# Designing an antibody Fv against a bacterial DRTGG domain-containing protein

Target sequence: MKLSEIIDLTNAKVVAGDAEKDRELLRAFSSDLMSDVLTLDTEHILLITGLTNLQIVRTAEMADIEVVLLARNKTATPEMIELANETGLVLLETPFSIYRASGLLFQNGLDPVY

Starting design, with VH and VL each numbered sequentially: VH: QVQLQQSDAELVKPGASVKISCKASGYDINYILMHWVKQKPEQGLEWIGYIIINSGNTKYNEKFKGKATLTADKSSSTAYMQLNSLTSEDSAVYFCKMGLFGYWGQGTTLTVSS VL: DIVMTQSQKFMSTSLGNRVSVTCKASQNAGDKLAWFQQKPGQSPKTLIYSASNRASGVPDRFTGSGSGTDFTLTINNVQSEDLAEYFCQQTFDYPRTFGGGTKLEIK

Modelled complex:
């Protein structure tokens, strides 16, 4: 699924990173537990989370995750945005719940990791 | 349950235009990739493009740019495909389709005859 | 464009047999491969998505396998209602492209 399609389907806003490069995401993972994210070994993962802290950005860097979608109308902090831009992370915000965003993306063909 | 209901069969003259509708019903139906597919006997299936009903954003197969125009009305959850400058080569069954799981409309038969 | 090739246009078998329908991509399609069944006069029906996942309501005698460029739909214990045409579609890249189809006949 193209990044532009993900943004459209989740009514998302880009708050950090280069979204003009319409990259491909192959799978999605929805979790607020960052220790589970670090166990993922699949490339081109969209991370969907309701957390808004620097650990999300650091975890994404460690797991080679290129795109994070912040759910539940959460807003990235200025510190998150600055670090995301430094690490090359695309950071998105959606008004949708984790469940709604995940369901819409899965229904439209973005597979889960497991 | 998602259901896709297409407009009735059309018999038209060469050079005319036609507008085929696909009404979607179900949960979150405005946030889907509504695909359009052409089926000719002996020539198989061709992907025409998609529209996202909520945004009106489209993607086209290059073969159908200028032939097909995809539009939507999100208040009625209806996607439309207009086919212009009709020739006998446009005689086919046209399907709307959504999702990975294969929700297909019933098909709309277009016959272009002089 | 990724060209999808189904090398056998027609296949014939008997009830209870196993058949394999093949689909080859001209370039890597990962696991983004769907299989459809189309009975005469009907809309296509999704059998398999993402190369190996059965769609809801599809009997377990239908199995999908493969990745990259080589994909197979296997029908075990063929039933009379399996008389249909079978298409593959890649969903890896745009434009989405279909195989030419394989018509299954039951003796």
């Amino acid at each position: 699924m193209k990044l532009s399609e993900i943004i459209d389907l989740t009514n998302a806003k880009v708050v950090a990173g280069d979204a003009e490069k319409d990259r491909e995401l192959l799978r999605a993972f929805s979790s607020d537990l960052m220790s589970d994210v670090l166990t993922l070994d699949t490339e081109h993962i969209l991370l969907i989370t309701g957390l808004t802290n620097l650990q999300i950005v650091r975890t994404a860097e460690m797991a080679d995750i290129e795109v994070v979608l912040l759910a539940r109308n959460k807003t990235a902090t200025p510190e998150m945005i600055e670090l995301a831009n430094e690490t090359g992370l695309v950071l998105l915000e959606t008004p949708f719940s984790i469940y709604r965003a995940s369901g819409l993306l899965f229904q439209n063909g973005l597979d889960p990791v497991y | 349950q998602v259901q896709l209901q297409q407009s009735d069969a059309e018999l038209v003259k060469p050079g005319a235009s036609v507008k085929i509708s696909c009404k979607a019903s179900g949960y979150d139906i405005n946030y889907i990739l509504m695909h359009w597919v052409k089926q000719k006997p002996e020539q198989g299936l061709e992907w025409i493009g998609y529209i996202i009903i909520n945004s009106g954003n489209t993607k086209y197969n290059e073969k159908f740019k200028g032939k097909a125009t995809l539009t939507a009305d999100k208040s009625s959850s209806t996607a439309y495909m207009q086919l212009n400058s009709l020739t006998s080569e446009d005689s086919a069954v046209y399907f709307c389709k959504m999702g990975l799981f294969g929700y297909w409309g019933q098909g709309t038969t277009l016959t272009v005859s002089s | 464009d990724i060209v999808m090739t189904q090398s056998q246009k027609f296949m014939s078998t008997s009830l209870g047999n196993r058949v394999s329908v093949t689909c080859k991509a001209s370039q890597n399609a990962g696991d983004k491969l769907a299989w459809f069944q189309q009975k005469p006069g009907q809309s296509p029906k999704t059998l398999i998505y993402s190369a190996s996942n059965r769609a809801s309501g599809v009997p377990d005698r239908f199995t999908g396998s493969g990745s990259g460029t080589d994909f197979t739909l296997t029908i075990n214990n063929v039933q009379s209602e399996d008389l249909a045409e079978y298409f593959c579609q890649q969903t890896f890249d745009y434009p989405r492209t279909f195989g030419g189809g394989t018509k299954l006949e039951i003796k």

All structures and outcomes here come from computed predictions rather than measurements.

## Round 1

After VH I52H + VH M98Y + VL D31K, how well does this binder bind? Probably far less well than the starting design, which remains the running best.

The variant has no reliable modelled pose. Originally, VH I52 rests against target D8 and L9, VH M98 meets target Q107, and VL D31 forms a salt bridge with target R27. Lysine would bring a positive charge up to that arginine, a plausible penalty, though any of the three replacements could contribute.

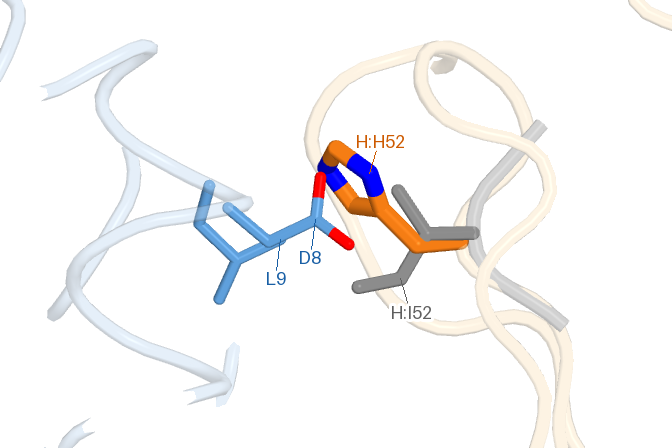
VH I52H laid onto the earlier pose near target D8 and L9, with the old side chain gray, the new one orange and target residues blue. In every panel, a dashed line is a polar contact in that particular model; the text follows the consensus of the predictions, so the two can differ.

## Round 2

Does VH F101V + VL D31Y + VL Y94N make the binder bind the target better? No, predicted binding is much worse, and no trustworthy pose emerges.

In the running best, VH F101 lies against target F106, while VL Y94 both touches and hydrogen-bonds to target E5. These replacements remove both rings and the charge that pairs with target R27, so their costs cannot be separated.

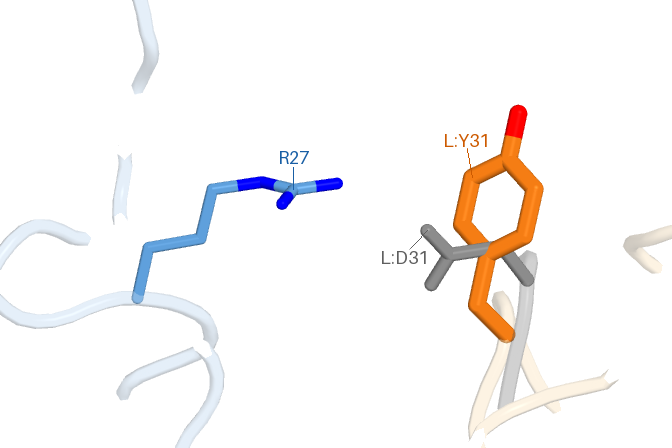
VL D31Y beside target R27.

## Round 3

What is the likely effect of VH I32L? A predicted gain in binding, making this the running best.

In CDR-H1, isoleucine only grazes target L9 and N108, whereas leucine settles against Q107 on a target helix. VH L100 also gains contact with Q107, although VH M98 loses it and VH Y31 leaves target L9. The two side chains are equally large and similarly hydrophobic, so leucine's different branching probably fits better.

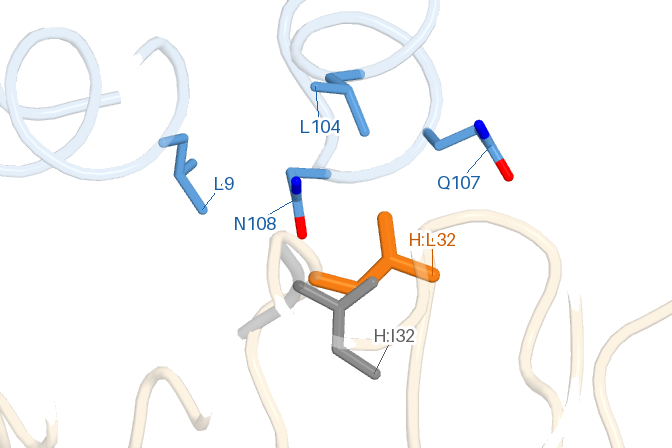
VH I32L with target L9, L104, Q107 and N108.

## Round 4

Is the VH L33Y variant going to bind the target worse? Yes, it is predicted to, and leucine stays.

VH L33 touches target L9 and hydrogen-bonds through its backbone to target N108. Tyrosine keeps both interactions, leans on N108 and adds a hydrogen bond to target E5. However, VH Y50 loses its packing with E5, VL D31 its salt bridge to target R27, and VL S50 its hydrogen bond to target D111. These losses seem to outweigh the gains, which include new contacts from VH Y31 and F101.

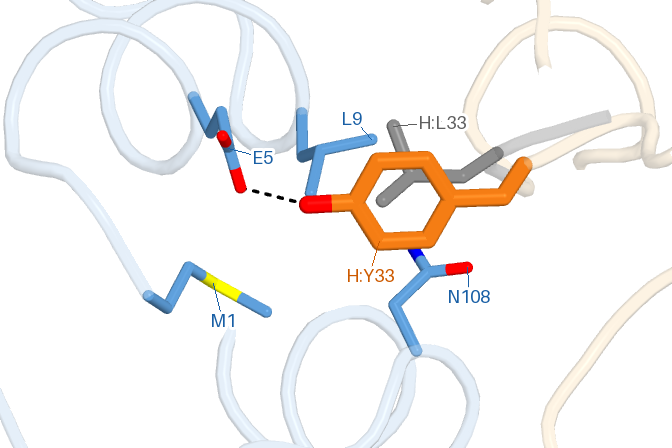
VH L33Y with target M1, E5, L9 and N108.

## Round 5

After VH Y31P, how well does this binder bind? Probably far less well than the running best, with no dependable pose.

VH Y31 covers target F96 and L104, and its backbone hydrogen-bonds to target N108. Proline removes the aromatic ring and constrains the backbone of CDR-H1, either of which could undo this anchor.

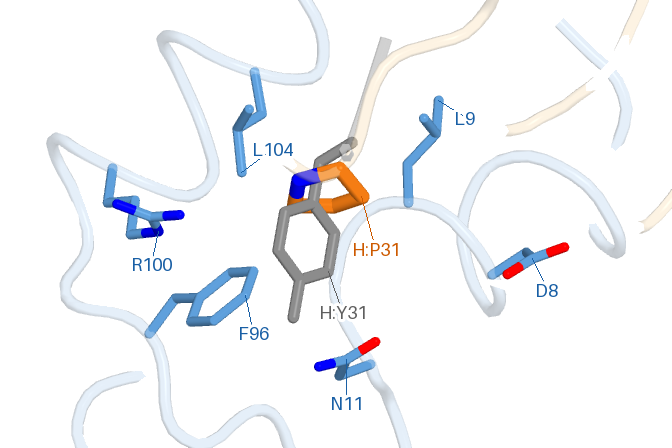
VH Y31P with target D8, L9, N11, F96, R100 and L104.

## Round 6

Does VH Y31F + VH L100I make the binder bind the target better? Yes, predicted binding goes up, and both replacements enter the running best.

VH F31 keeps the tyrosine's contacts and also reaches target L9 and N11. A ring without a hydroxyl plausibly suits this largely hydrophobic patch. In CDR-H3, VH I100 gives up leucine's contact with target F106 but still meets Q107 and G109, retaining the backbone-to-backbone hydrogen bond with Q107. VH F101 now touches Q107 too. Neither replacement is tested alone, so the credit belongs to the pair.

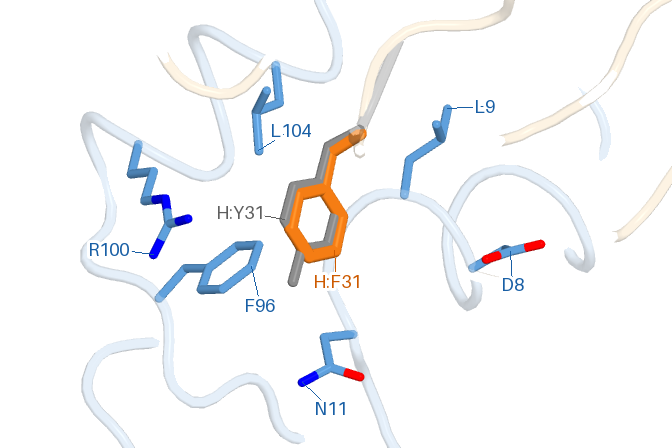
VH Y31F with target D8, L9, N11, F96, R100 and L104.

## Round 7

What is the likely effect of VH L33K + VH I52L + VH F101E? A large predicted loss in binding, so none is kept.

VH K33 gains a salt bridge with target E5, but VH Y50 and VL Y94 stop packing against that glutamate. VH L52 meets target D8 and L9 as isoleucine does. VH E101 makes no lasting contact where phenylalanine meets target F106 and Q107. Trading that ring for a charge is a likely cost, though it is not isolated.

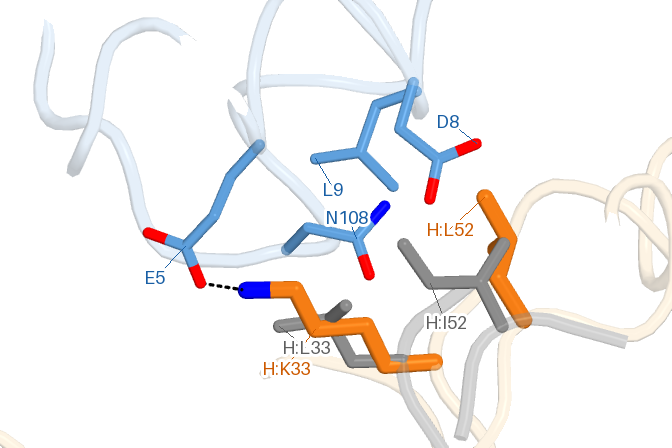
VH L33K + VH I52L with target E5, D8, L9 and N108.

## Round 8

Is the VH L33Y variant of the current running best going to bind the target worse? Yes, according to the prediction, and it is set aside.

Tyrosine again adds contacts with target E5 and N108. This time VH Y50 loses both its hydrogen bond and its packing with E5, and VL Y49 leaves target F106. The two VH tyrosines appear to compete for the same glutamate.

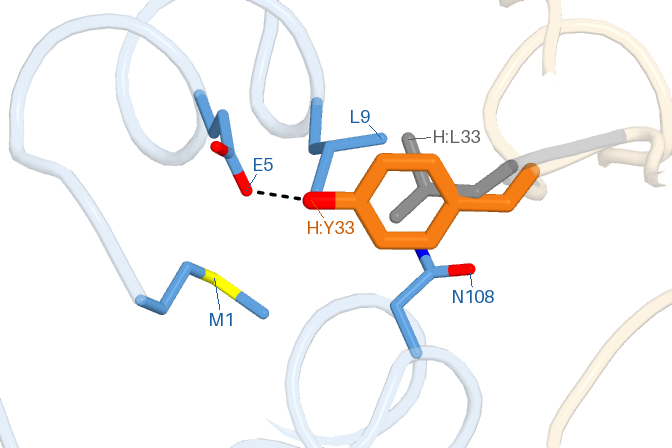
VH L33Y with target M1, E5, L9 and N108.

## Round 9

After VH D28G + VH L33T + VL D31A, how well does this binder bind? Probably far less well than the running best, and the model cannot place it reliably.

The replacements remove the acids that pair with target R100 and R27, and shorten the side chain touching target L9. Losing both salt bridges is a reasonable explanation, but the threonine may also contribute.

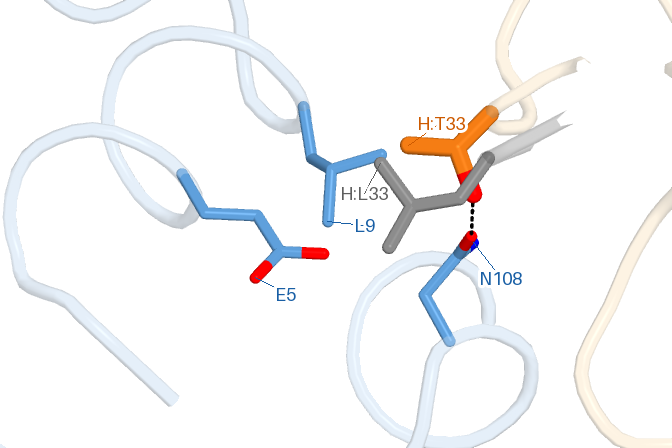
VH L33T with target E5, L9 and N108.

## Round 10

Does VH L33Y + VL R96Q make the binder bind the target better? No, it is predicted to bind worse, and both are dropped.

Neither arginine nor glutamine at VL 96 contacts the target consistently. VH Y33 again engages target E5, while VH Y50 loses packing there, VL D31 parts from target R27 and VL Y49 from target F106. This resembles VH L33Y alone, with no sign that the glutamine helps.

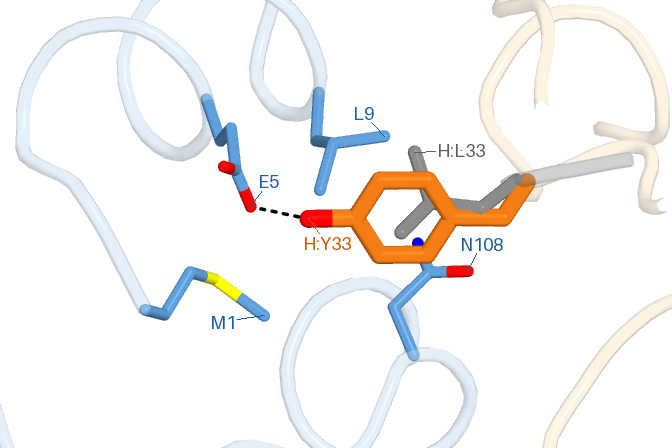
VH L33Y with target M1, E5, L9 and N108.

## Round 11

What is the likely effect of VH L33S + VH G99D + VL F92M? A large predicted loss, with no credible pose, so the running best stands.

Serine offers target L9 less hydrophobic surface than leucine. VH G99 only brushes target Q107, but it adjoins the backbone hydrogen bond at VH 100, where an added side chain could distort the loop. VL F92 has just a marginal contact with target E24. No single cause can be assigned.

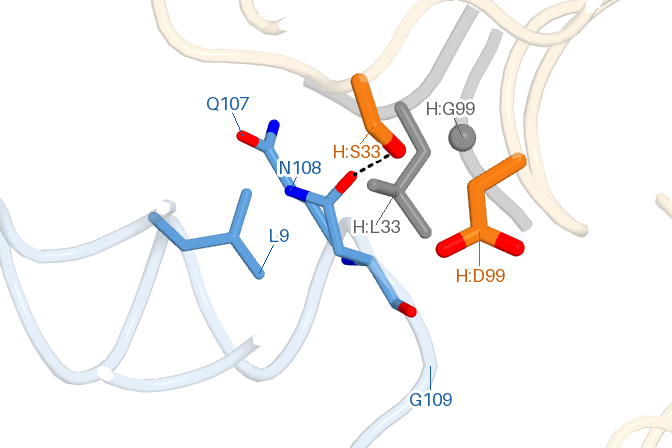
VH L33S + VH G99D with target L9, Q107, N108 and G109.

## Round 12

Is the VH I52M + VH F101Y + VL S50T variant going to bind the target worse? Yes, far worse in the prediction, and it is discarded.

VH M52 still meets target D8 and L9. VL T50 keeps the hydrogen bond to target D111 and adds packing, while VL K32 gains a bond to the backbone of target L26. However, VH Y101 holds target F106 without Q107, and VH F31 loses its backbone bond to target N108. These modest changes do not fully explain so large a drop.

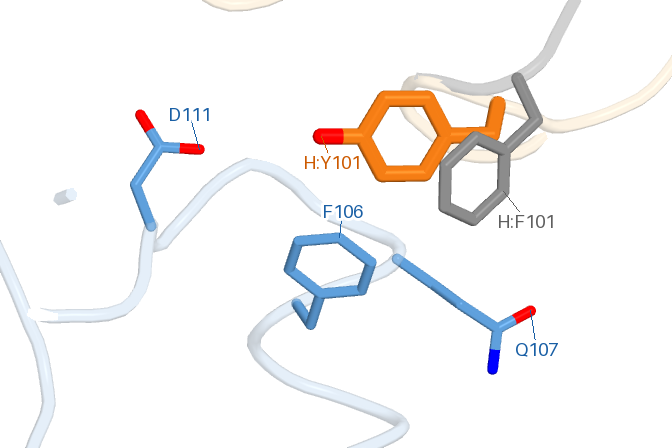
VH F101Y with target F106, Q107 and D111.

## Round 13

After VL F92L, how well does this binder bind? Probably about as well as before, so the running best is unchanged.

Phenylalanine at this CDR-L3 position skims target E24, and leucine skims both E24 and L26. Such light contact with a target loop suggests that the ring contributes little.

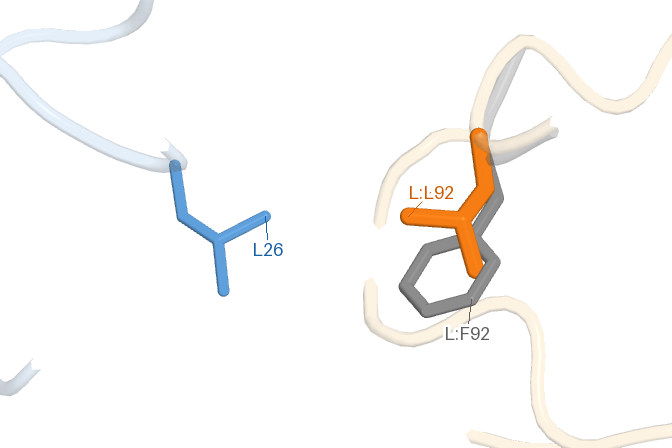
VL F92L beside target L26.

## Round 14

Does VH D28N make the binder bind the target better? No, predicted binding falls, and aspartate stays.

Asparagine keeps the contact with target L104 but replaces the salt bridge to target R100 with a hydrogen bond. Because the side chains are nearly the same shape, the negative charge is probably what matters.

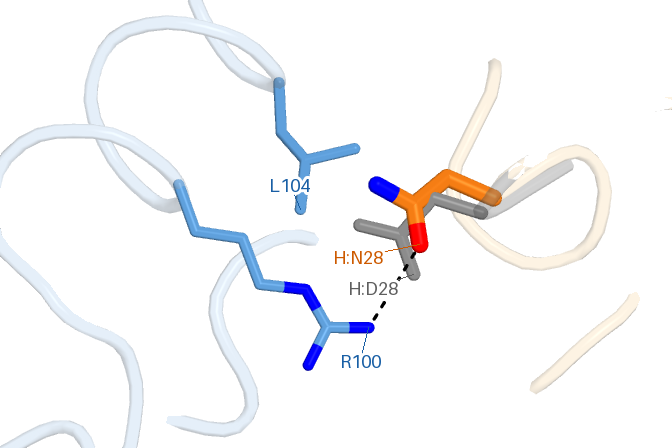
VH D28N with target R100 and L104.

## Round 15

What is the likely effect of VH I52L + VL G30V + VL F92L? A predicted gain in binding, and all three join the running best.

VH L52 preserves the contacts with target D8 and L9. VL V30 lightly touches target L26, where glycine has no steady contact, and VL L92 remains peripheral. Elsewhere, VH N57 gains packing with target D8, VL K32 bonds to the backbone of target L26, and VL Y94 reaches target K2, although VH D28 leaves target L104. Since VL F92L alone changes little, the benefit probably involves the other replacements or the combination.

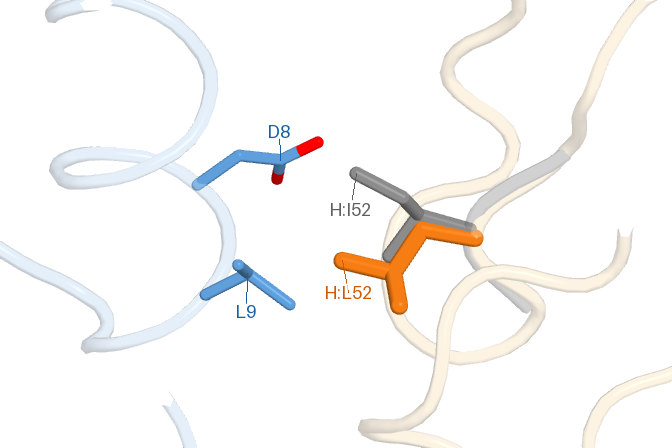
VH I52L with target D8 and L9.

## Round 16

Is the VH N57F + VH G99N variant going to bind the target worse? Yes, it is expected to bind far worse and has no convincing pose, so neither is kept.

VH N57 touches and hydrogen-bonds to target D8, and a phenylalanine side chain cannot supply that bond. Asparagine at VH 99 adds bulk beside target Q107. Either change could be responsible.

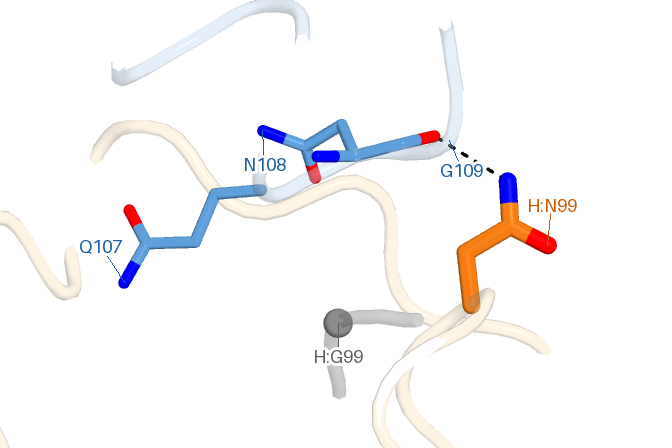
VH G99N with target Q107, N108 and G109.

## Round 17

After VH S55V + VH G99H, how well does this binder bind? Probably far less well than the running best, again without a reliable pose.

Valine lacks the hydroxyl that VH S55 offers target D8. Histidine is the third replacement of VH G99 to accompany a lost pose. That suggests a need for glycine's small size or flexibility, although the position never changes alone.

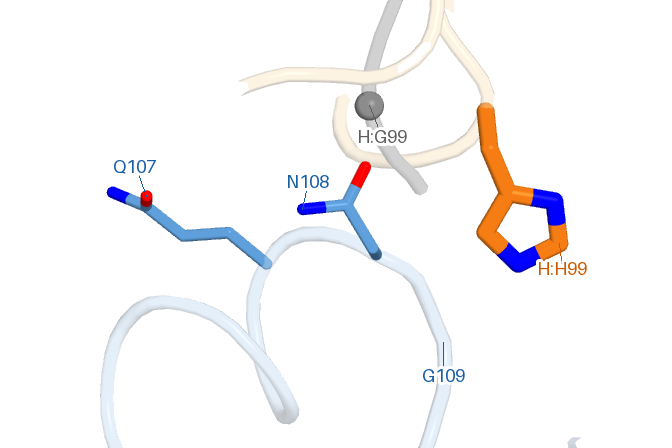
VH G99H with target Q107, N108 and G109.

## Round 18

Does VH L33Y + VL D31E make the binder bind the target better? No, predicted binding stays about the same, and the running best is retained.

VL E31 keeps the salt bridge with target R27 and, like aspartate, sits near the similarly charged target D111. VH Y33 touches target E5, L9 and N108, but its side chain now hydrogen-bonds to target D8 instead of E5, and VH Y50 keeps its contacts. Avoiding that competition may explain why tyrosine is tolerated here, though the background has also changed.

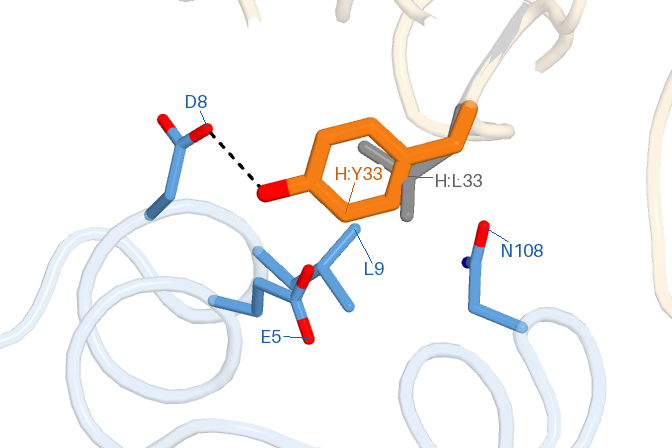
VH L33Y with target E5, D8, L9 and N108.

## What this target wants from a binder

The best design comes from round 15 and carries VH Y31F + I32L + I52L + L100I and VL G30V + F92L. It has a confidently modelled interface and is predicted to bind far better than the start.

Final sequence: VH: QVQLQQSDAELVKPGASVKISCKASGYDINFLLMHWVKQKPEQGLEWIGYILINSGNTKYNEKFKGKATLTADKSSSTAYMQLNSLTSEDSAVYFCKMGIFGYWGQGTTLTVSS VL: DIVMTQSQKFMSTSLGNRVSVTCKASQNAVDKLAWFQQKPGQSPKTLIYSASNRASGVPDRFTGSGSGTDFTLTINNVQSEDLAEYFCQQTLDYPRTFGGGTKLEIK

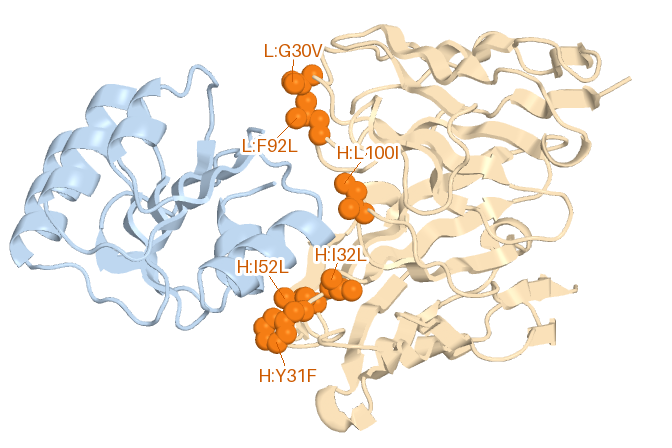
The final complex, with the target pale blue, the binder pale orange and side chains that differ from the start as orange spheres.

The predictions favor hydrophobic side chains against the target's helices: phenylalanine at VH 31 over F96 and L104, leucine at VH 32 against Q107, and leucines at VH 33 and 52 against L9. In CDR-H3, VH I100 meets target Q107 and G109, and VH F101 meets F106 and Q107. Backbone hydrogen bonds run from VH 31 and 33 to target N108, and from VH 100 to target Q107.

Around this core, the favored design matches the target's polar groups. VH Y50 and VL Y94 hydrogen-bond to E5, VH S55 and N57 to D8, and VH N54 to N11, while VL K32 and S50 engage D111. Acids at VH 28, VL 31 and VL 93 pair with target R100, R27 and K2 respectively, with the most direct evidence at VH 28.

The predictions argue against proline at VH 31, neutralizing VH 28, and side chains at VH 33 that displace VH Y50 from target E5. Less certainly, since these changes come only in combinations, they discourage replacing VH G99 or F101, removing the acid at VL 31, and giving up the hydrogen bonds to target D8.